# Antibody changes at the surface of a DUF3889 protein

The antibody Fv covered a patch where a helix and the loop leading into it lay beside several strands, mixing aromatic and small hydrophobic side chains with charges of both signs. This surface belonged to the DUF3889 domain-containing protein of Paenibacillus beijingensis. Every structure and binding effect described here was predicted by computation, not measured.

Target sequence: MLIWAVPALWAVPSISSAEPSYARFGRIAVKETIAKYGAEVVDYRYDGRFPLPDDMAEERFRLWLRKENREFGVTVHMTIVPSTNRLVSIRWESGTS

Starting antibody: VH: QVQLVQSGAEVKKPGASVKVSCKASGYTSGGHRSHWVRQAPGQGLEYMGWIGVPIDLRNYAQKFQGRVTMTRDTSISTVYMEVRRLRSDDTAVYYCATLDPYDDVWGQGTLVTVSS VL: DIVMTQSPSSLSASVGDRVTITCRASQNVNNALHWYQHEPGKAPKLLIYAASNLQGGVTSRFSGSGSGTDFTLTISTLQPEDFATYYCLQGYRGRYTFGGGTKVDIK

Computed backbone of the complex, before any changes:
């Protein structure tokens, strides 16, 4: 009786495409910043999630904007409830490095 | 370990369009973008533009404004780069890349040949 | 777009030599300048990011310096595996430009 050698399959290609947790907040940050300043967003950076008092957290983004040949930066501070990822408030800070 | 897999080589006539795909195996922690770079035979690297993957923004290099369109299908983790009105000097290897120190990953490259 | 002037366009050097490559930007790009190594037949490889930060897994023979408009890549002790073309890439405010490249030939 001949026995076949069955090739071992060590890796089945699998794609995990779950978005990073900041993705929803980043889209909101861009949309709300365009609405606030009437400007085009030409670059962005995600700074991270920072703890706040009372079990709150802040998602922080830096955006670079262009309006009428003027470029300027803003920092977007998004207060969230981390247990539900609910957005509570947005605050803009002028200037960025 | 992010991996970028591009579509296969293409041969096109002048005036046609080409659409190259780039499929990612995940997202980077530093804000994922898909950058596109090409290299013509005997030439250096030429930057073309980027598209944001989780954040829907695009920025094209001045040379390619009006000829390049980048799109995405997040359901299959794929971005597309299209060059229209091809000329013979568009013959190049086209790369997608992360350009990110946390994940310095390039696709394998896609040769696009434009010949009459 | 910001113009990057990279020099020299090519050089020949011996194993053990110190090699310097420069890039000059047409306007201030702060530290948004990165260095890539490109060997024929391979994907480009990031060496230095944000002007002076050594990428993980890259030999410490490579270093970067500069800010604003003038930037330098240094290879302290050239090795046979350093035969490649080197590019600077600026990424200031979402706009990116490669330098023209520097081909390093080993004598």
């Amino acid at each position: 009786m001949l026995i076949w050698a069955v090739p071992a399959l060590w890796a089945v290609p699998s794609i995990s495409s779950a978005e990073p947790s900041y993705a929803r907040f980043g889209r909101i940050a861009v949309k709300e910043t365009i609405a606030k300043y009437g400007a085009e967003v030409v670059d962005y950076r995600y700074d991270g999630r920072f703890p706040l008092p009372d079990d709150m957290a802040e998602e922080r983004f830096r955006l670079w904007l262009r309006k009428e040949n003027r470029e300027f930066g803003v920092t977007v501070h998004m207060t969230i409830v981390p247990s539900t990822n609910r957005l509570v408030s947005i605050r803009w800070e002028s200037g960025t490095s | 370990q992010v991996q970028l897999v591009q579509s296969g080589a293409e041969v096109k006539k002048p005036g046609a369009s080409v659409k190259v795909s780039c499929k990612a195996s995940g997202y980077t922690s530093g804000g994922h973008r898909s950058h596109w770079v090409r290299q013509a035979p005997g030439q250096g690297l030429e930057y073309m533009g980027w598209i944001g993957v989780p954040i829907d923004l695009r920025n094209y290099a001045q040379k390619f404004q009006g000829r390049v369109t980048m799109t995405r299908d997040t359901s299959i983790s794929t971005v597309y780069m299209e060059v229209r009105r091809l000329r013979s000097d568009d013959t190049a290897v086209y790369y997608c890349a992360t350009l990110d120190p946390y994940d310095d990953v390039w696709g394998q490259g896609t040769l696009v040949t434009v010949s009459s | 777009d910001i113009v990057m002037t990279q020099s020299p366009s090519s050089l020949s050097a011996s194993v053990g030599d110190r090699v310097t490559i420069t890039c000059r930007a047409s306007q201030n790009v702060n530290n948004a300048l990165h260095w890539y190594q490109h060997e024929p037949g391979k994907a480009p490889k990031l060496l230095i990011y944000a002007a002076s930060n050594l990428q993980g897994g890259v030999t410490s023979r490579f270093s970067g310096s500069g800010s604003g408009t003038d930037f330098t890549l240094t290879i302290s002790t050239l090795q046979p595996e350093d035969f490649a073309t080197y590019y600077c890439l600026q990424g200031y405010r979402g706009r990116y430009t490669f330098g023209g490249g520097t081909k390093v030939d080993i004598k």

Numbering ran sequentially along each chain. At the start, heavy-chain R33, W50, I55 and L57 gathered around target Y44, and heavy-chain R33 formed a salt bridge with target D43. Heavy-chain Y27 lay against target E19 and P20, while light-chain CDR-L3 reached target D43, W64 and E71. A script chose the changes, applying each set to the running best.

1. Heavy-chain G31S and P54F together ranked higher than the start and became the running best. In CDR-H2, proline had rested on target A23, and the larger phenylalanine extended that contact to E19 and P20. In CDR-H1, serine kept the backbone hydrogen bond to target Y22 and added one to Y44. The pose shifted, and either change could have supplied the gain.

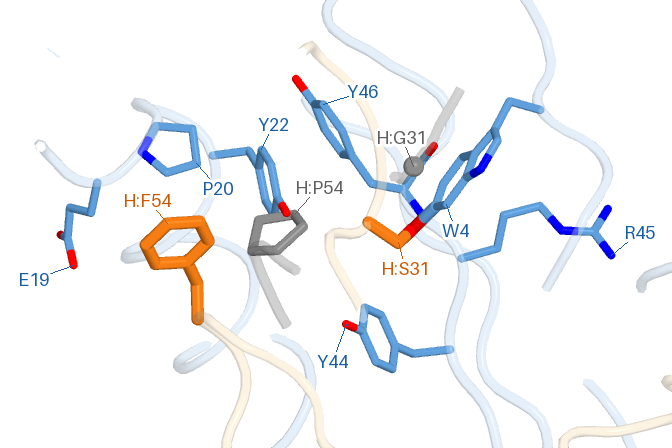
Heavy-chain P54F and G31S near target E19, P20, Y22 and Y44, with old side chains gray, new ones orange and target residues blue. In every panel, a dashed line is a polar contact in that particular model; the text follows the consensus of the predictions, so the two can differ.

2. Heavy-chain S29I, F54Y and P101L with light-chain Y96Q were predicted to be neutral, leaving the running best in place. Tyrosine preserved the ring's contacts with target E19, P20 and A23, suggesting room for a hydroxyl. The other changed positions had no lasting contact before or after, although the pose moved and heavy-chain H32 settled against target Y44.

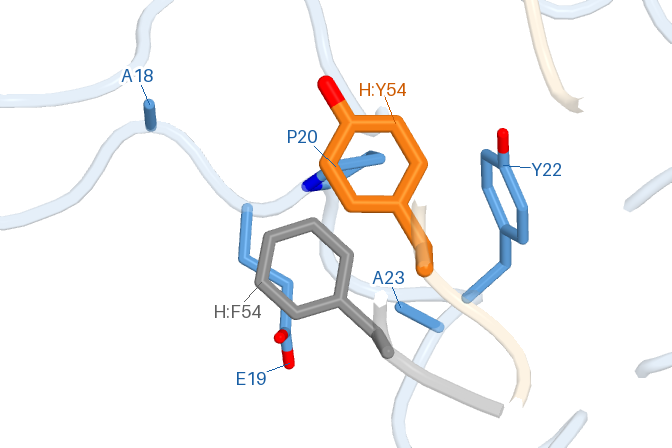
Heavy-chain F54Y beside target E19, P20, Y22 and A23.

3. The design with heavy-chain Y27R, I55V and D100R and light-chain Y49H ranked lower. Heavy-chain Y27 had grazed target S14 to S16, and arginine found no steady partner. As the pose shifted, valine in CDR-H2 exchanged target Y22 for V30 while keeping G26 and Y44. The remaining positions stayed out of contact, so the interface offered no clear cause.

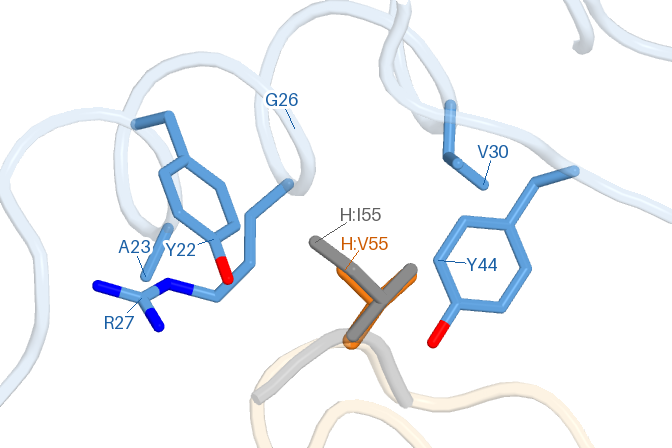
Heavy-chain I55V among target Y22, G26, V30 and Y44.

4. Heavy-chain S31Y with F54I was strongly disfavored by the calculation. No reliable pose emerged. The serine had made backbone hydrogen bonds to target Y22 and Y44, and the phenylalanine had covered target E19, P20 and A23. Crowding at the first site or loss of the flat ring at the second could have been responsible.

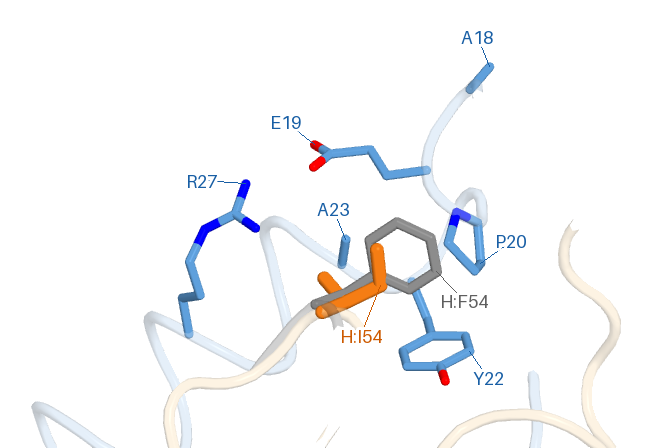
Heavy-chain F54I with target E19, P20, A23 and R27.

5. Heavy-chain G52V alone was predicted to be beneficial and was carried forward. Glycine at this CDR-H2 position had only brushed target Y44, whereas valine packed against it, probably filling a gap beside the ring with hydrophobic surface. The pose adjusted too: heavy-chain W50 moved from target Y44 to D43, and heavy-chain I55 picked up target A23.

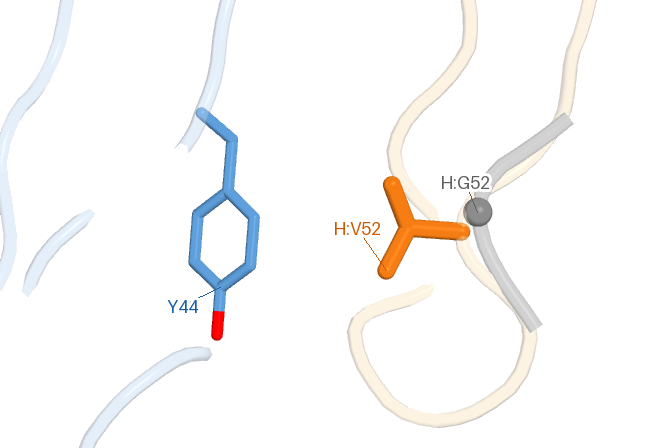
Heavy-chain G52V next to target Y44.

6. Combining heavy-chain Y27G and N59E with light-chain G94S and R95K gave a design that ranked far lower. It could not be placed with confidence. The original residues had, respectively, hydrogen-bonded to target S16, V42 and D43 and paired with target E71. A glutamate near target D43 may have been repelled, but no change was isolated.

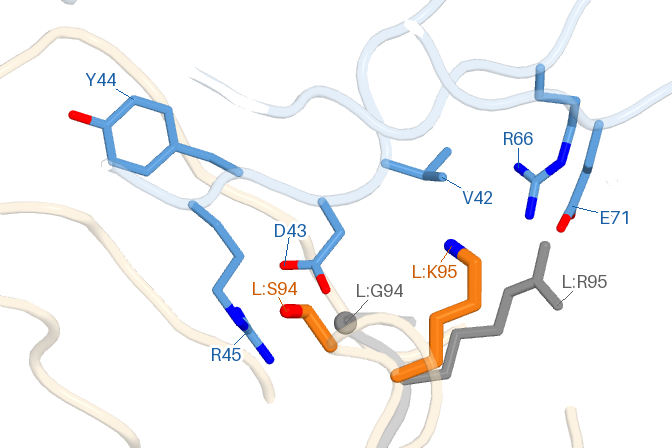
Light-chain G94S and R95K, laid onto the earlier pose, near target D43, R66 and E71.

7. Heavy-chain Y27H, T28R and L57G plus light-chain R95K were predicted to be strongly deleterious. The resulting pose was uncertain. Heavy-chain L57 had covered target V41 and Y44, and glycine left no side chain for that hydrophobic patch. The CDR-H1 changes may also have disturbed contacts with target P13, I15 and S16.

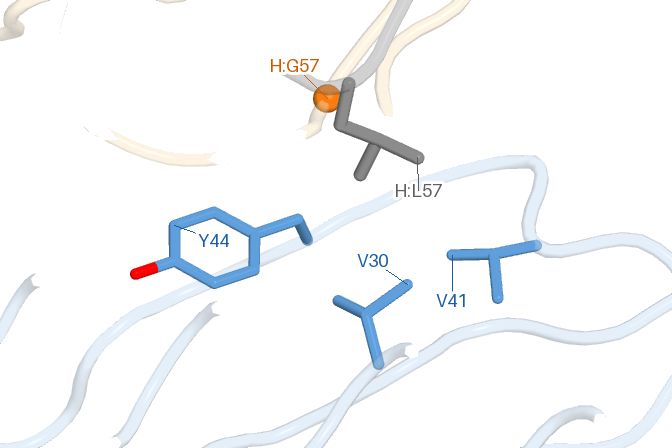
Heavy-chain L57G, superimposed on the earlier pose, with target V30, V41 and Y44.

8. With heavy-chain R33K, W50T, I55Y and N59D, the design ranked far lower. No dependable model of the complex resulted. All four original residues had touched the target strand from V42 to Y44. Plausible costs included losing the broad tryptophan, wedging tyrosine between helix and strand, and bringing aspartate close to target D43.

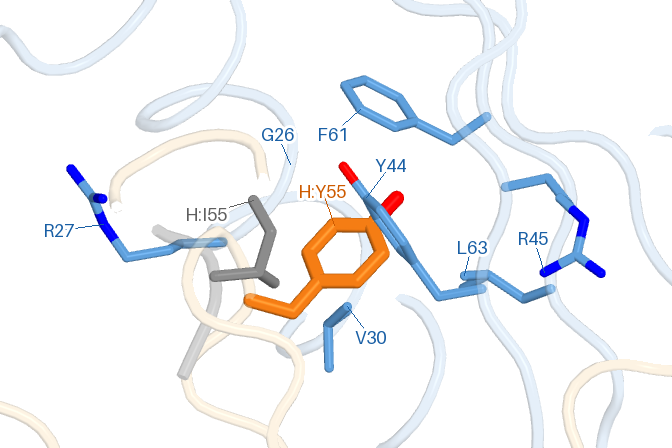
Heavy-chain I55Y, placed on the earlier pose, among target G26, R27, V30 and Y44.

9. Heavy-chain R33K, I55V and D104N with light-chain A32D were strongly favored by the calculation, and all four entered the running best. In CDR-L1, where alanine had made no steady contact, aspartate formed a salt bridge with target R45. Lysine kept arginine's bonds to target D43 and the Y44 backbone but also lay near R45, so the new acid may have eased a cluster of positive charge. Valine traded target A23 for V30, and asparagine stayed out of contact. In the shifted pose, heavy-chain Y27, T28 and S29 engaged target P20, Y22 and Y46 as contacts with target I15 and S16 fell away. The new salt bridge was an attractive explanation, though never tested alone.

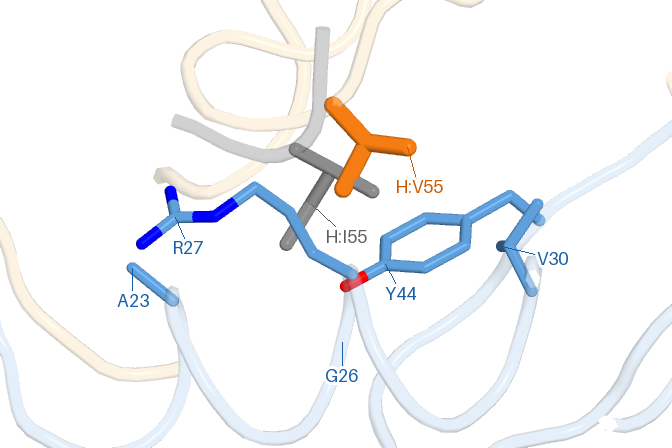
Heavy-chain I55V with target A23, G26, R27, V30 and Y44.

10. Two aspartates, from heavy-chain V52D and F54D, were predicted to be highly deleterious. The first still touched target Y44 and even hydrogen-bonded to it, but the second retained only target A23. The pose moved, and CDR-H1 lost contacts with target P20, Y22 and Y46. Partly burying carboxylates, one of them where the ring had met target E19, probably cost more than a hydrogen bond repaid.

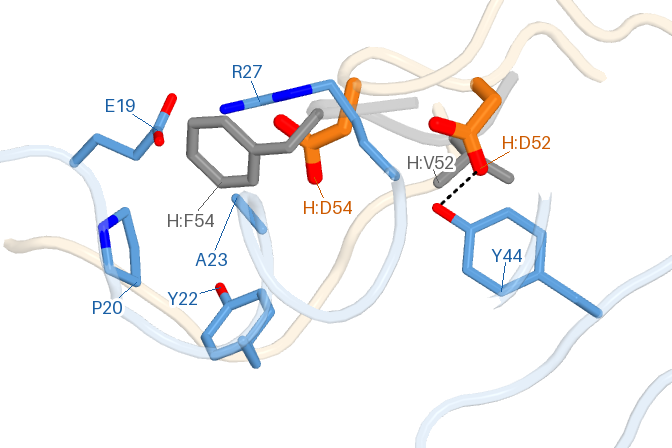
Heavy-chain F54D and V52D near target E19, P20, A23 and Y44.

11. The single change heavy-chain T28N ranked lower. Threonine had made a backbone hydrogen bond to target Y22, which asparagine merely skimmed, and heavy-chain S29 and H32 lost contacts with target Y46. Because the losses spread to neighbors, the branched threonine may have helped to hold CDR-H1 in shape.

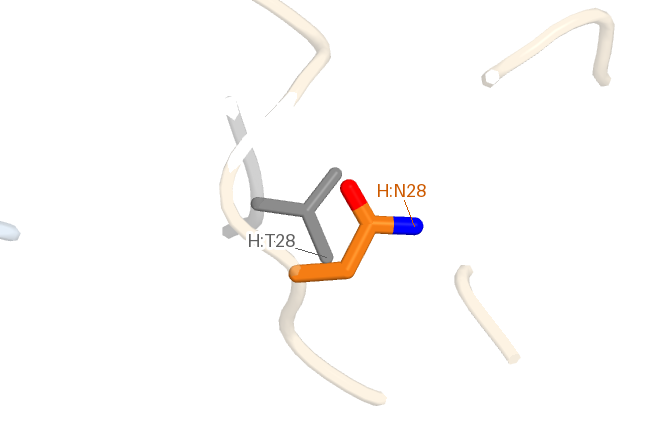
Heavy-chain T28N, with no target residue near enough to draw.

12. Heavy-chain Y27S and L57I were disfavored by the calculation. Isoleucine kept target V41 and Y44 and added V30, as suited a hydrophobic patch. Serine, however, lost the tyrosine's contact with target P20, and neighboring CDR-H1 contacts with target Y22 and Y46 went too, making that change the likelier liability.

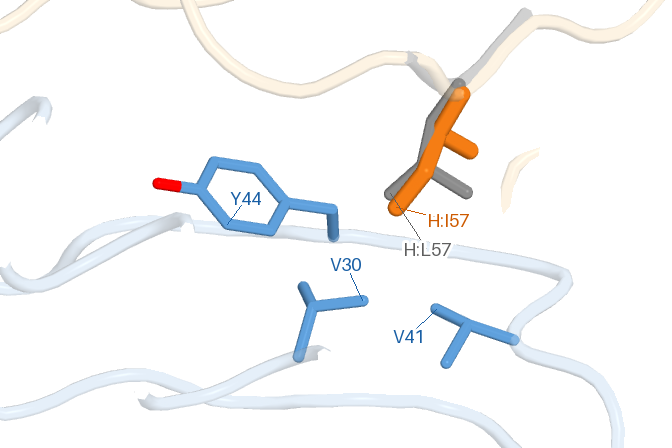
Heavy-chain L57I beside target V30, V41 and Y44.

13. Heavy-chain G26R and F54Y, joined by light-chain G94L and Y96D, were predicted to be deleterious. The new tyrosine again matched phenylalanine's contacts, and leucine added packing against target V42. Neither new charged residue found a partner. Elsewhere, contacts between CDR-H1 and target Y46 were lost, as was the salt bridge from light-chain R93 to target E71, so the cost may have been indirect.

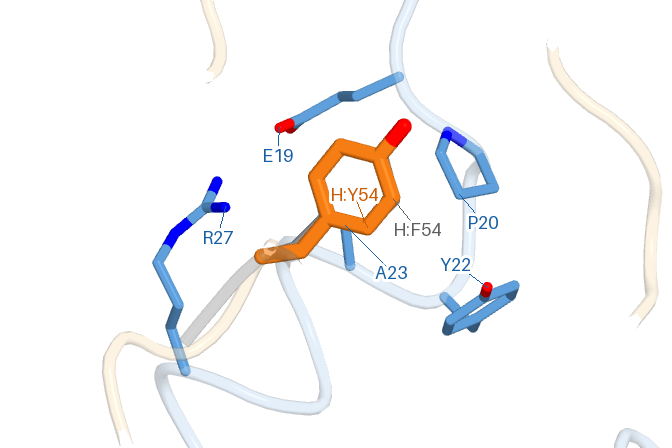
Heavy-chain F54Y near target E19, P20, A23 and R27.

14. A design carrying heavy-chain T28Y and S31W and light-chain R93V and R95F ranked far lower. Where serine had scarcely met target Y22, tryptophan spread across target Y22, A23, F25, Y46 and F61. Yet the pose shifted, the backbone bond from heavy-chain T28 to target Y22 vanished, and both CDR-L3 salt bridges to target E71 were removed. The added hydrophobic contact apparently could not make up for these losses.

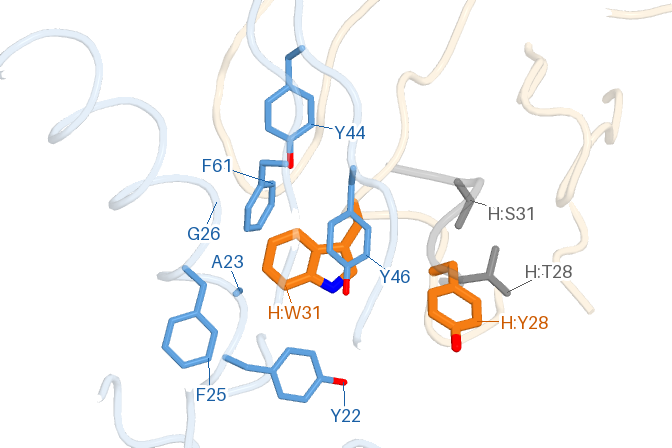
Heavy-chain S31W and T28Y, with the old binder laid onto the new pose, near target Y22, F25, Y46 and F61.

15. Pairing heavy-chain L57Y with light-chain R95N was predicted to be deleterious. Tyrosine held target V41 but not Y44, perhaps fitting less well than the aliphatic leucine. Asparagine gave up the salt bridge to target E71, and any relief from removing a positive charge near target R66 did not rescue the pair.

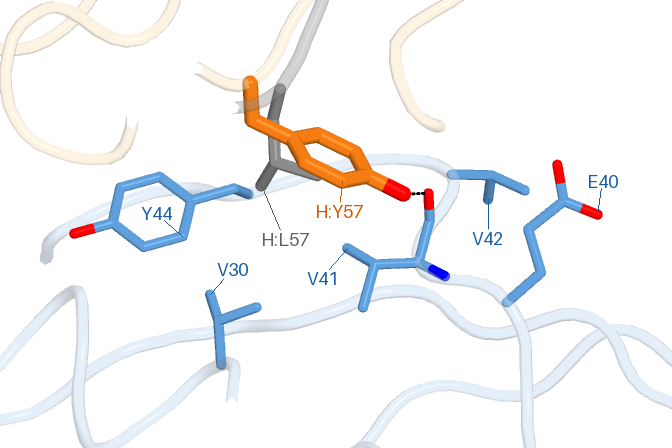
Heavy-chain L57Y among target V30, V41, V42 and Y44.

16. Heavy-chain F54I and L57M with light-chain G91L and Y96P were heavily disfavored by the calculation. Isoleucine touched target Y22 and A23 but no longer covered E19 and P20, while methionine kept leucine's partners and added target V30. In CDR-L3, the backbone hydrogen bond from light-chain G91 to target R45 disappeared, possibly because removing glycine and adding proline reshaped the loop. CDR-H1 also lost contacts as the pose moved.

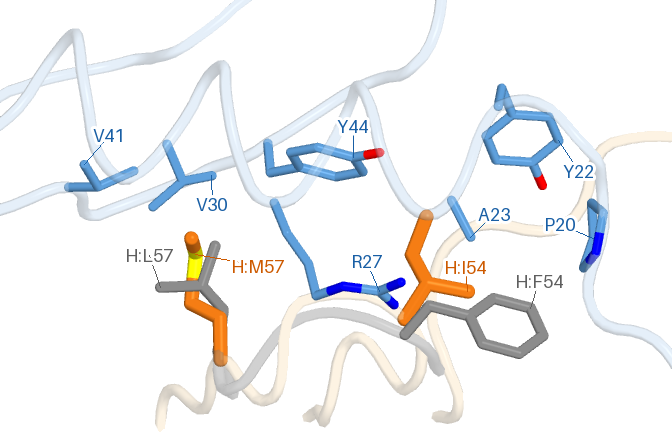
Heavy-chain F54I and L57M with target P20, Y22, A23, V30, V41 and Y44.

17. On its own, heavy-chain Y27S ranked far lower. Contact with target P20 was lost, along with contacts from heavy-chain T28, S29 and H32 to target Y22 and Y46, suggesting that the ring braced the whole loop. The milder result of design 12 implied that heavy-chain L57I had partly compensated there.

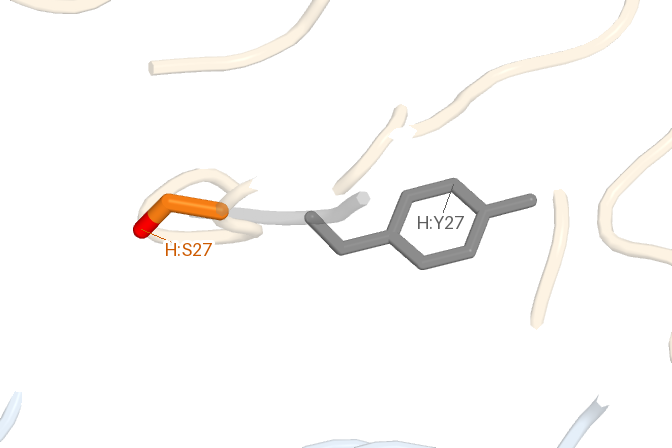
Heavy-chain Y27S, with the old binder laid onto the new pose and no target residue close enough to show.

18. Heavy-chain S31M was predicted to be neutral and was not retained. Like serine, methionine made only glancing contact with target Y22, so its extra length seemed to find little use. Heavy-chain H32 and F54 gained contacts with that tyrosine without moving the ranking appreciably.

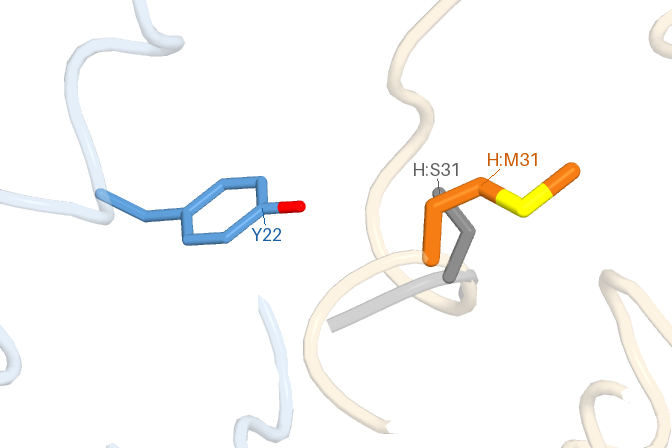
Heavy-chain S31M beside target Y22.

The best design overall was design 9, which ranked far higher than the start and had a confidently predicted interface. It carried heavy-chain G31S, R33K, G52V, P54F, I55V and D104N, with light-chain A32D.

Final antibody: VH: QVQLVQSGAEVKKPGASVKVSCKASGYTSGSHKSHWVRQAPGQGLEYMGWIVVFVDLRNYAQKFQGRVTMTRDTSISTVYMEVRRLRSDDTAVYYCATLDPYDNVWGQGTLVTVSS VL: DIVMTQSPSSLSASVGDRVTITCRASQNVNNDLHWYQHEPGKAPKLLIYAASNLQGGVTSRFSGSGSGTDFTLTISTLQPEDFATYYCLQGYRGRYTFGGGTKVDIK

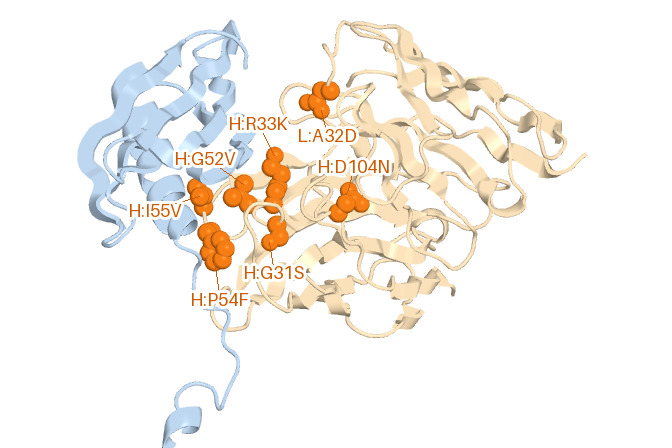
The whole final complex, with the target pale blue, the antibody pale orange and side chains that differ from the start as orange spheres.

The predictions favored compact aliphatic side chains around target Y44, supplied by heavy-chain V52, V55 and L57, with the gain isolated only for V52. They also favored an aromatic ring at heavy-chain position 54 over target E19, P20 and A23, where tyrosine reproduced phenylalanine's contacts. Heavy-chain Y27 and T28 each mattered individually, apparently by holding CDR-H1 against target P20, Y22 and Y46.

Around that core, the calculation favored complementary charges: a base at heavy-chain position 33 for target D43, an acid at light-chain position 32 for target R45, and light-chain R93 and R95 for target E71. Light-chain G91 and G94 added backbone hydrogen bonds to target R45 and D43.

Designs were disfavored when they put acids into the CDR-H2 contact positions, removed the rings at heavy-chain positions 27 or 54, put a large aromatic at heavy-chain position 31, or gave up the CDR-L3 arginines. Most of those changes came in groups, so they were weaker warnings than the single changes at heavy-chain positions 27 and 28.